Client: My target is a transketolase-like TK C-terminal-containing protein from Bacteroidales: MRPVDAPAVTLVANGSEVSLLMEVAALLAKEGVEARVVSVPSIGLFLDQPADYRKSVIPNNAPVFGLTAGLPSTLRSVVGPFGEVFGLDHFGASAPYKVLDEKFGFTPQAVLERVRLYMSK

My starting nanobody is: DVQLVESGGGLVHPGGSLRLSCAASGRTSGIDAMGWFRQAPGKDREFVAAIVLSKGITYYADSVQGRFTISRDNDKNSVYLQMNSLKPEDTAVYYCAAFVSEELPPVVVFQFYWGRGTQVTVSS

Predicted complex (target, then binder):
Amino acid sequence: MRPVDAPAVTLVANGSEVSLLMEVAALLAKEGVEARVVSVPSIGLFLDQPADYRKSVIPNNAPVFGLTAGLPSTLRSVVGPFGEVFGLDHFGASAPYKVLDEKFGFTPQAVLERVRLYMSK
Amino acid sequence: DVQLVESGGGLVHPGGSLRLSCAASGRTSGIDAMGWFRQAPGKDREFVAAIVLSKGITYYADSVQGRFTISRDNDKNSVYLQMNSLKPEDTAVYYCAAFVSEELPPVVVFQFYWGRGTQVTVSS
């Protein structure tokens, strides 16, 4: 297997959001930031794989950012304890924040801004 | 695996032109986009130009817009970078890159592959 340069960030999605992450990766590339995109249609099947496999697909030596239209906890096990997940958050009495996510939308520019913020930490 | 081989680099005077070529071989069916990055001594690698192969949409860094043109040869999995009005600031190693989808069940991975680079030197 030929070596490939390590990505500056790995972008992970488990559904149709992969196409949005592909657009984000293109925007990052224009800025000189190399992103890997990983589509994980079955979280369970991915987590059943050996640790070597999982680390080769989603390296733990660079930022990992997950995008989901569902609850962020859906991707936590895939992105790891130091990764960031953007998604819907059902938080009981906190009424307005699903609305705020919808107002910012799942757009390439909005997601790019969150990825940049995460990487700057 | 995808292999990328650059050619066409060299020494040129300011205001001159060069045409870089990049040929892709191996599992080329998974290539979604190809492009060029460059790295000057002591600097980070920076984006130059890219083309999305399915639609032919092109992208350029601001610093090269209007001077460089990326194009492709559909029959040969090759891309070209026509560099006009070259400046000393364009001196760098130019790397071809490809953004490639790979099926690694149970996932699909999209990642960059890199050529070894070709030197472009713009000097009087």

Where do they meet?

Consultant: The binder's CDR3 loop runs along a target strand, making backbone hydrogen bonds to Val37 and Ser39. Target helices flank it, with Met22 on one side and Phe46, Tyr53 and Val57 on the other. Numbering is sequential along each chain and follows no antibody scheme. All structures and outcomes here are computer predictions, not measurements.

Client: Binder Val109 rests against target Arg36 and Val38. What does V109E do?

Consultant: It is predicted to destabilize the complex greatly. No reliable bound arrangement emerges, but burying a charge beside target Val38 probably costs more than pairing with Arg36 could repay.

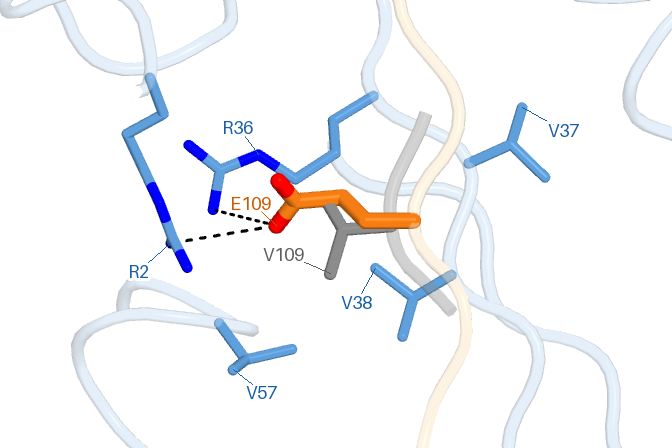
V109E near target Arg36 and Val38, with the old side chain gray, the new one orange and target residues blue. Throughout, dashed lines are the polar contacts of just the one model drawn; the discussion ignores those that don't recur across predictions.

Client: And F110K? Binder Phe110 touches target Met22 and Val37, and bonds to the latter's backbone.

Consultant: This scores below the starting design. Lys110 keeps the backbone bond and the Met22 contact but loses the packing against Val37, while binder Phe112 leaves target Glu34. This greasy patch likely suits a ring better than a flexible, charged chain.

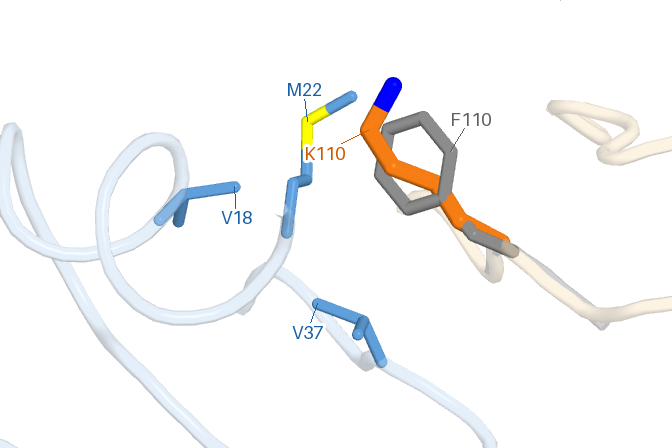
F110K beside target Val18, Met22 and Val37.

Client: Binder Val108 makes only a backbone hydrogen bond, to target Ser39. What about V108A?

Consultant: The mutation is predicted to destabilize the complex. The bond survives, though binder Phe112 again loses target Glu34. Valine's branched side chain favors an extended backbone, so alanine may hold the loop's shape less well.

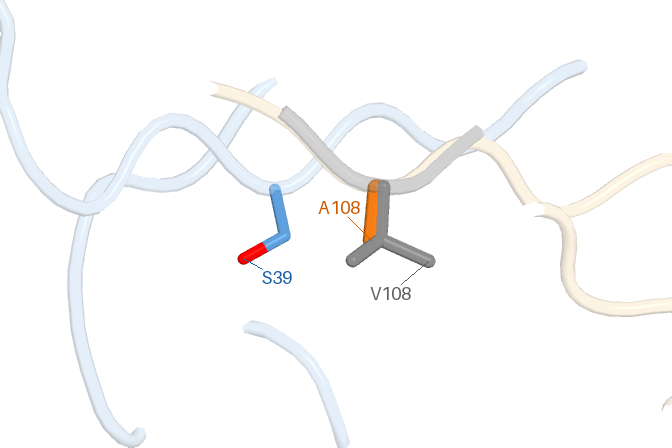
V108A opposite target Ser39.

Client: How does F99W+F110D fare? Both binder phenylalanines touch target Met22, and Phe110 also meets target Val37.

Consultant: It scores below the start. Trp99 reaches target Met22, Ala25 and Val37, while Asp110 keeps Met22 and its backbone bond but stops packing against Val37. That resembles the lysine variant and suggests charge is unwelcome here, although the two mutations aren't separated.

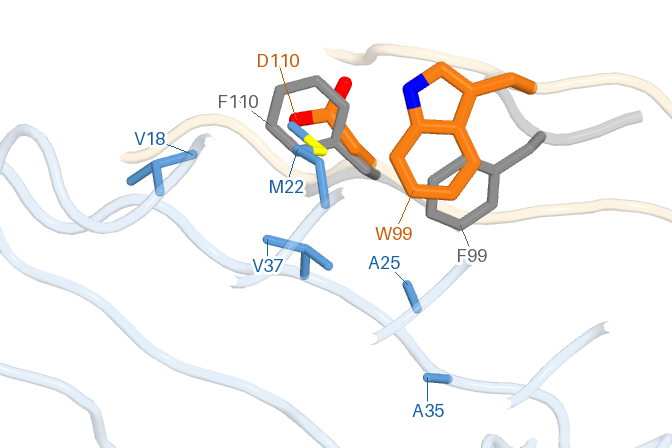
F99W+F110D with target Met22, Ala25 and Val37.

Client: Take L104Y+V109N. Binder Leu104 bonds through its backbone to target Tyr53, and Val109 lies against target Arg36 and Val38.

Consultant: The pair scores far below the start, and its placement on the target is uncertain. As with V109E, a polar group replaces valine at a partly hydrophobic spot. That may be the cause, but Tyr104 could contribute.

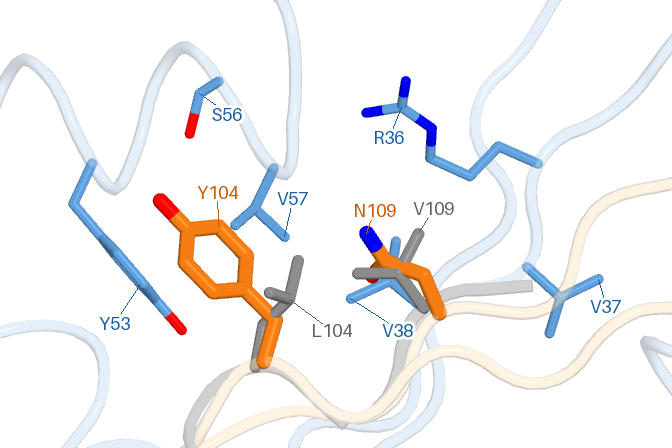
L104Y+V109N near target Arg36, Val38 and Tyr53.

Client: What of L104G+F112L? It changes that same leucine and binder Phe112, which contacts target Ala29 and Glu34.

Consultant: It is predicted to destabilize the complex severely, leaving no dependable structure to inspect. Glycine may loosen the loop, and leucine may cover less surface than the ring, but I can't divide the blame.

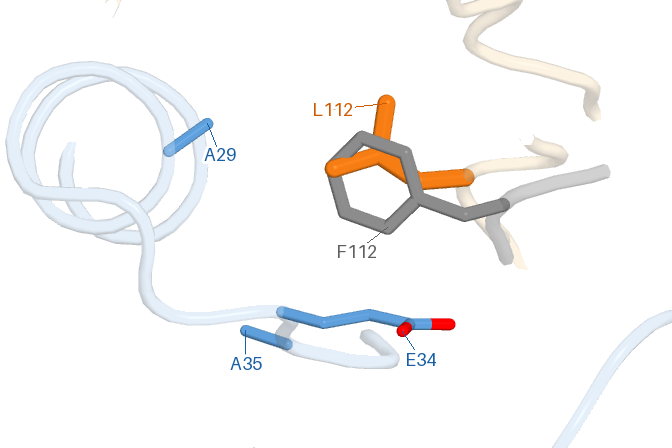
F112L beside target Ala29, Glu34 and Ala35.

Client: In P105G+V108P, the original binder residues both use their backbones: Pro105 bonds to target Tyr53, and Val108 to target Ser39. What happens?

Consultant: This variant scores far below the start, without a well-defined docking. Proline lacks the amide hydrogen used in strand pairing, so it could break the link to Ser39. Glycine may add unhelpful flexibility too.

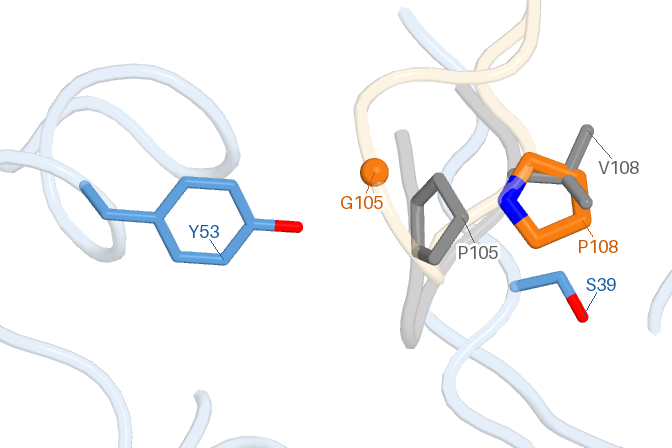
P105G+V108P with target Ser39 and Tyr53.

Client: D32N+A33L is in CDR1. Binder Asp32 only grazes target Met22, and binder Ala33 has no consistent contact.

Consultant: It is predicted to stabilize the complex and becomes the running best. Asn32 now settles against Met22, while Leu33 still has no steady partner. Removing a charge beside methionine plausibly helps, though leucine might also support the loops.

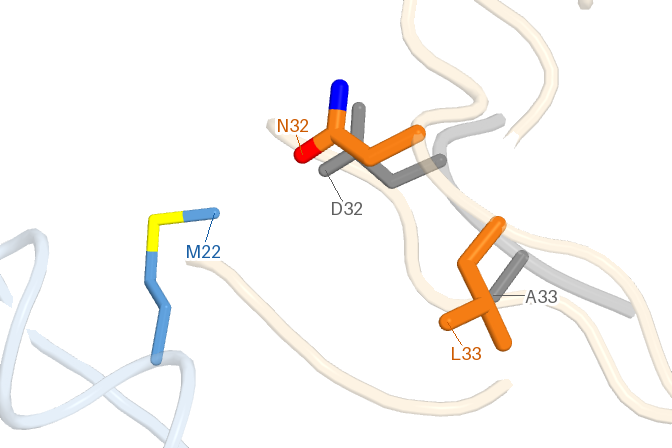
D32N+A33L near target Met22.

Client: On that background, what about V107T+F110Y? Binder Val107 sits among target Val38, Val40, Phe46 and Val57, and Phe110 covers target Val18, Met22 and Val37.

Consultant: This scores above the running best, so both mutations carry forward. Each keeps its contacts, and Thr107 adds a hydrogen bond to target Tyr53 as binder Pro105 loses its own. In CDR2, Lys55 gains a salt bridge to target Glu23, while Tyr59 hydrogen-bonds to that glutamate and touches target Ala26. Threonine seems to fit by offering a hydroxyl within valine's shape, but either mutation could drive the gain.

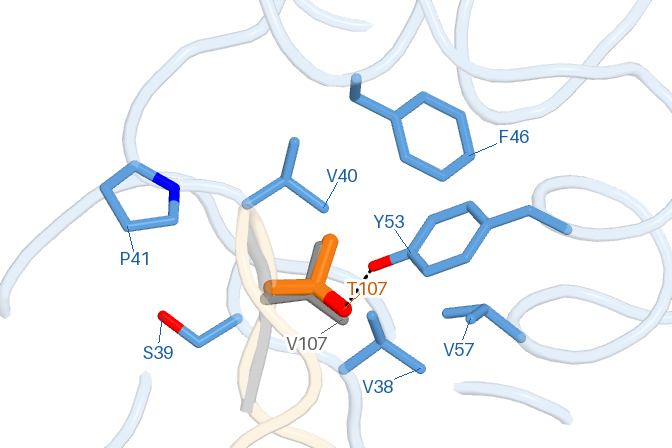
V107T among target Val38, Val40, Phe46, Tyr53 and Val57.

Client: And V108T+Y110L? Binder Val108 pairs with target Ser39, and Tyr110 spans target Val18, Met22 and Val37.

Consultant: Together they are predicted to destabilize the complex greatly. Both backbone bonds persist, but Leu110 no longer reaches Val18. Losing the ring's coverage may matter, as may threonine's polarity, though so small a contact change hardly explains so large a drop.

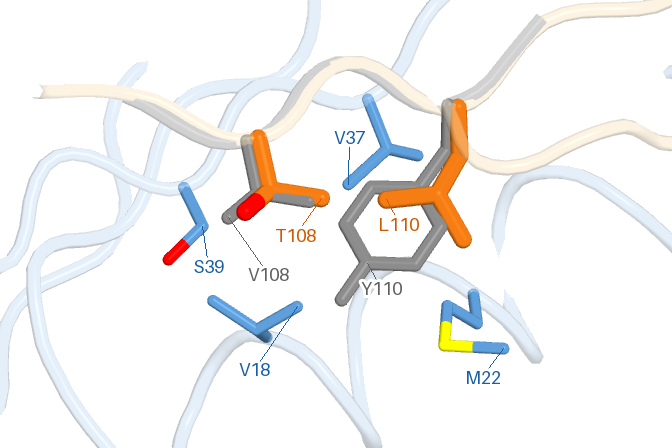
V108T+Y110L with target Val18, Met22, Val37 and Ser39.

Client: Binder Pro106 touches target Leu45, Gln49 and Tyr53, and Phe112 touches target Ala29 and Glu34. How does P106V+F112R do?

Consultant: It scores below the running best. Val106 trades Tyr53 for target Phe46, and Arg112 forms a salt bridge with Glu34 but leaves Ala29. Despite new contacts to target Glu23 and Lys30, binder Leu104 loses its Tyr53 bond and Thr107 loses target Val38 and Val40. The added charge pairs apparently can't offset a less well seated loop.

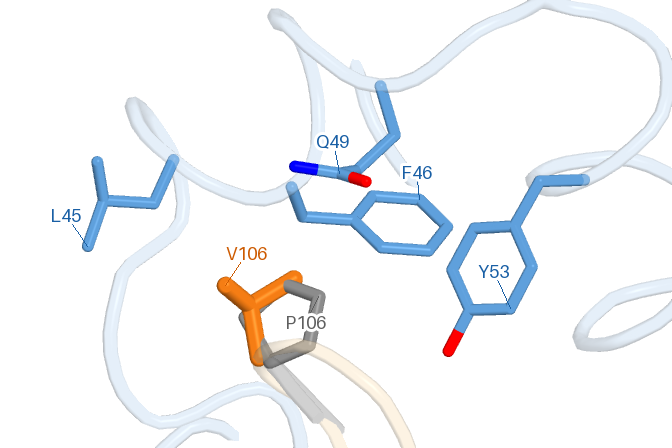
P106V beside target Leu45, Phe46, Gln49 and Tyr53.

Client: Consider I57F+T107Y. Binder Ile57 just brushes target Glu23, while Thr107 occupies its hydrophobic pocket and bonds to target Tyr53.

Consultant: That scores far below the running best. Binder Phe57 remains marginal. Tyr107 keeps the pocket contacts and leans on Tyr53, but without the hydrogen bond. Binder Pro105 regains its Tyr53 bond, yet Tyr59 loses its bond to target Glu23, and Pro106 and Val109 lose target Tyr53 and Val57, respectively. The bulky tyrosine probably displaces its neighbors, though it isn't tested alone.

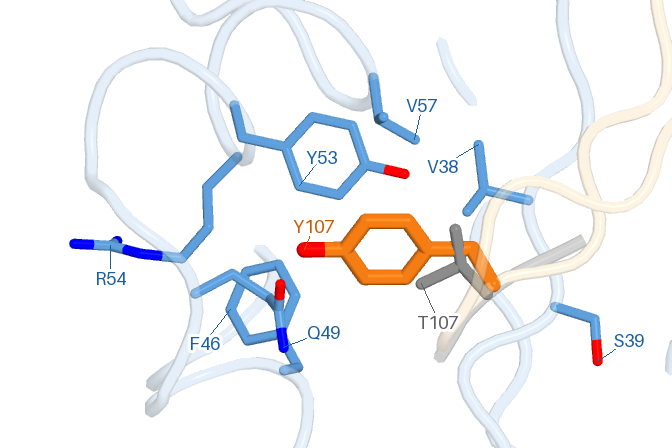
T107Y among target Val38, Phe46, Tyr53 and Val57.

Client: What does L104R do? Binder Leu104 still has its backbone bond to target Tyr53.

Consultant: It is predicted to stabilize the complex and joins the running best. Arg104 keeps the bond, and binder Val52 gains contact with target Glu23. The new charge lies close to target Arg36, which should repel it, so the local contacts don't explain the improvement.

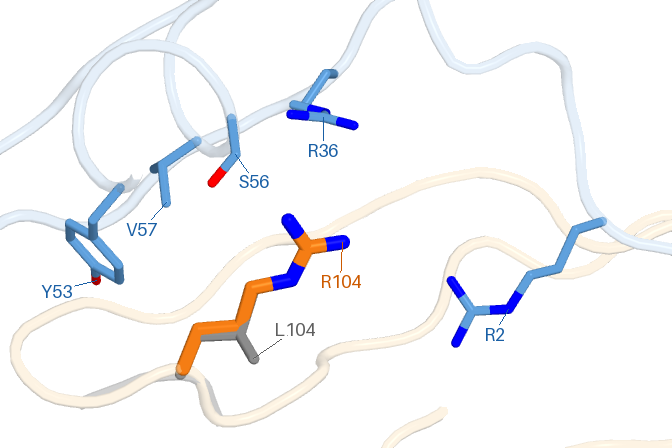
L104R near target Arg2, Arg36 and Tyr53.

Client: Binder Leu33 now touches target Ala26, and Tyr110 covers target Val18, Met22 and Val37. What about L33S+Y110F?

Consultant: This variant scores far below the running best. Ser33 has no lasting contact, and Phe110 loses Val18. Binder residues 104 to 106 gain contacts, but Val52 and Lys55 lose theirs with target Glu23, and binder Phe47 leaves target Ala29. The leucine, the tyrosine hydroxyl or both may help seat the binder against this helix.

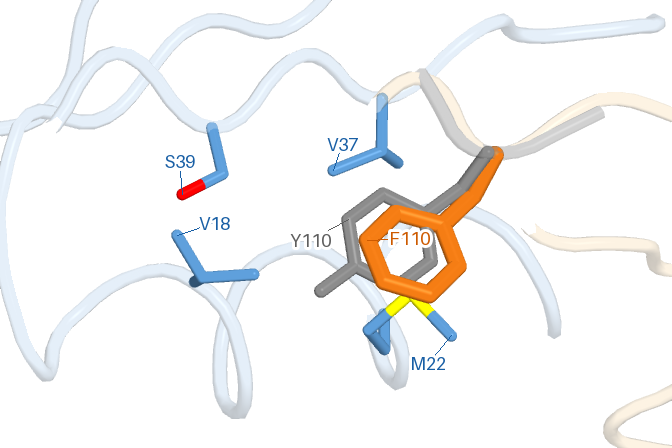
Y110F with target Val18, Met22 and Val37.

Client: And R104E+P106S? Binder Arg104 sits near target Arg36 and bonds to Tyr53, while Pro106 meets target Leu45, Gln49 and Tyr53.

Consultant: The pair is predicted to destabilize the complex. Glu104 gains a salt bridge to target Arg2 but loses the Tyr53 bond, which binder Pro105 takes up. Ser106 touches target Leu45 and Phe46. Binder Thr107 and Val109 both lose target Val57, and Thr107 also loses Val40. Both variants that replace Pro106 erode Thr107's packing, suggesting that proline's rigidity positions the loop.

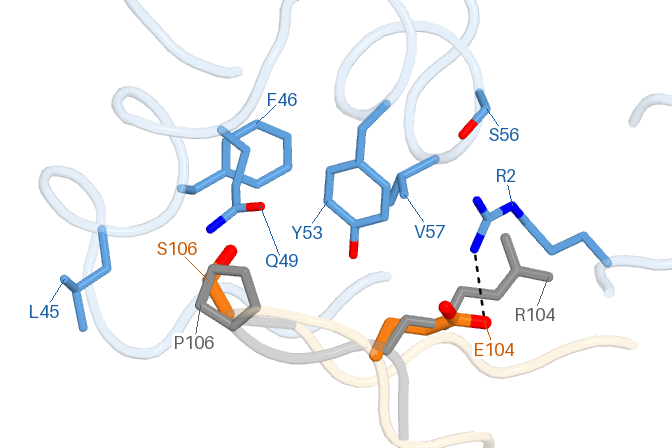
R104E+P106S near target Arg2, Leu45, Phe46 and Tyr53.

Client: Which design comes out best overall?

Consultant: The one carrying D32N+A33L+L104R+V107T+F110Y. It scores far above the start, with a confidently predicted interface: DVQLVESGGGLVHPGGSLRLSCAASGRTSGINLMGWFRQAPGKDREFVAAIVLSKGITYYADSVQGRFTISRDNDKNSVYLQMNSLKPEDTAVYYCAAFVSEERPPTVVYQFYWGRGTQVTVSS

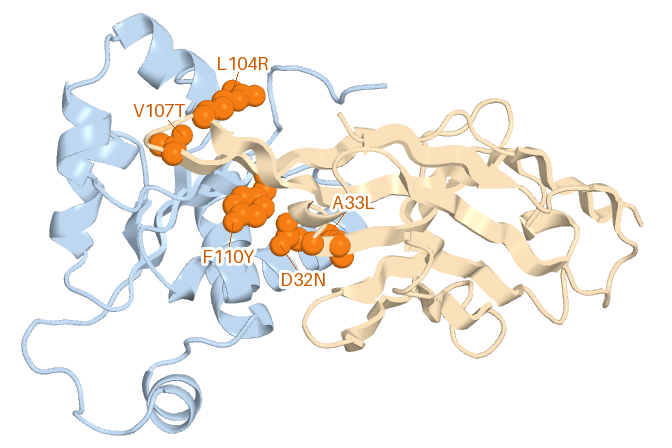
The final complex, with the target pale blue, the binder pale orange and side chains that differ from the start as orange spheres.

Client: So what does this target want from a binder?

Consultant: The predictions favor an extended CDR3 whose positions 108 and 110 pair with the backbone of target Ser39 and Val37. In that binder loop, they prefer rigid proline at 106, a compact branched residue such as threonine at 107, valines at 108 and 109, and an aromatic ring at 110, tyrosine in the best design. Arginine is favored at 104 for unclear reasons, while Gln111 and Phe112 engage target Arg36 and Glu34.

They also favor covering the target helix from Met22 to Lys30. There the binder offers neutral Asn32, hydrophobic Leu33 and Phe99, and Lys55 and Tyr59 as polar partners for target Glu23.

They argue against charge at binder positions 109 and 110, bulk at 107, proline or alanine at 108, and glycine at 104 or 105. New salt bridges don't appear to pay when the loop's packing is lost. Many of these preferences come from paired mutations, so they are less certain than those from single changes.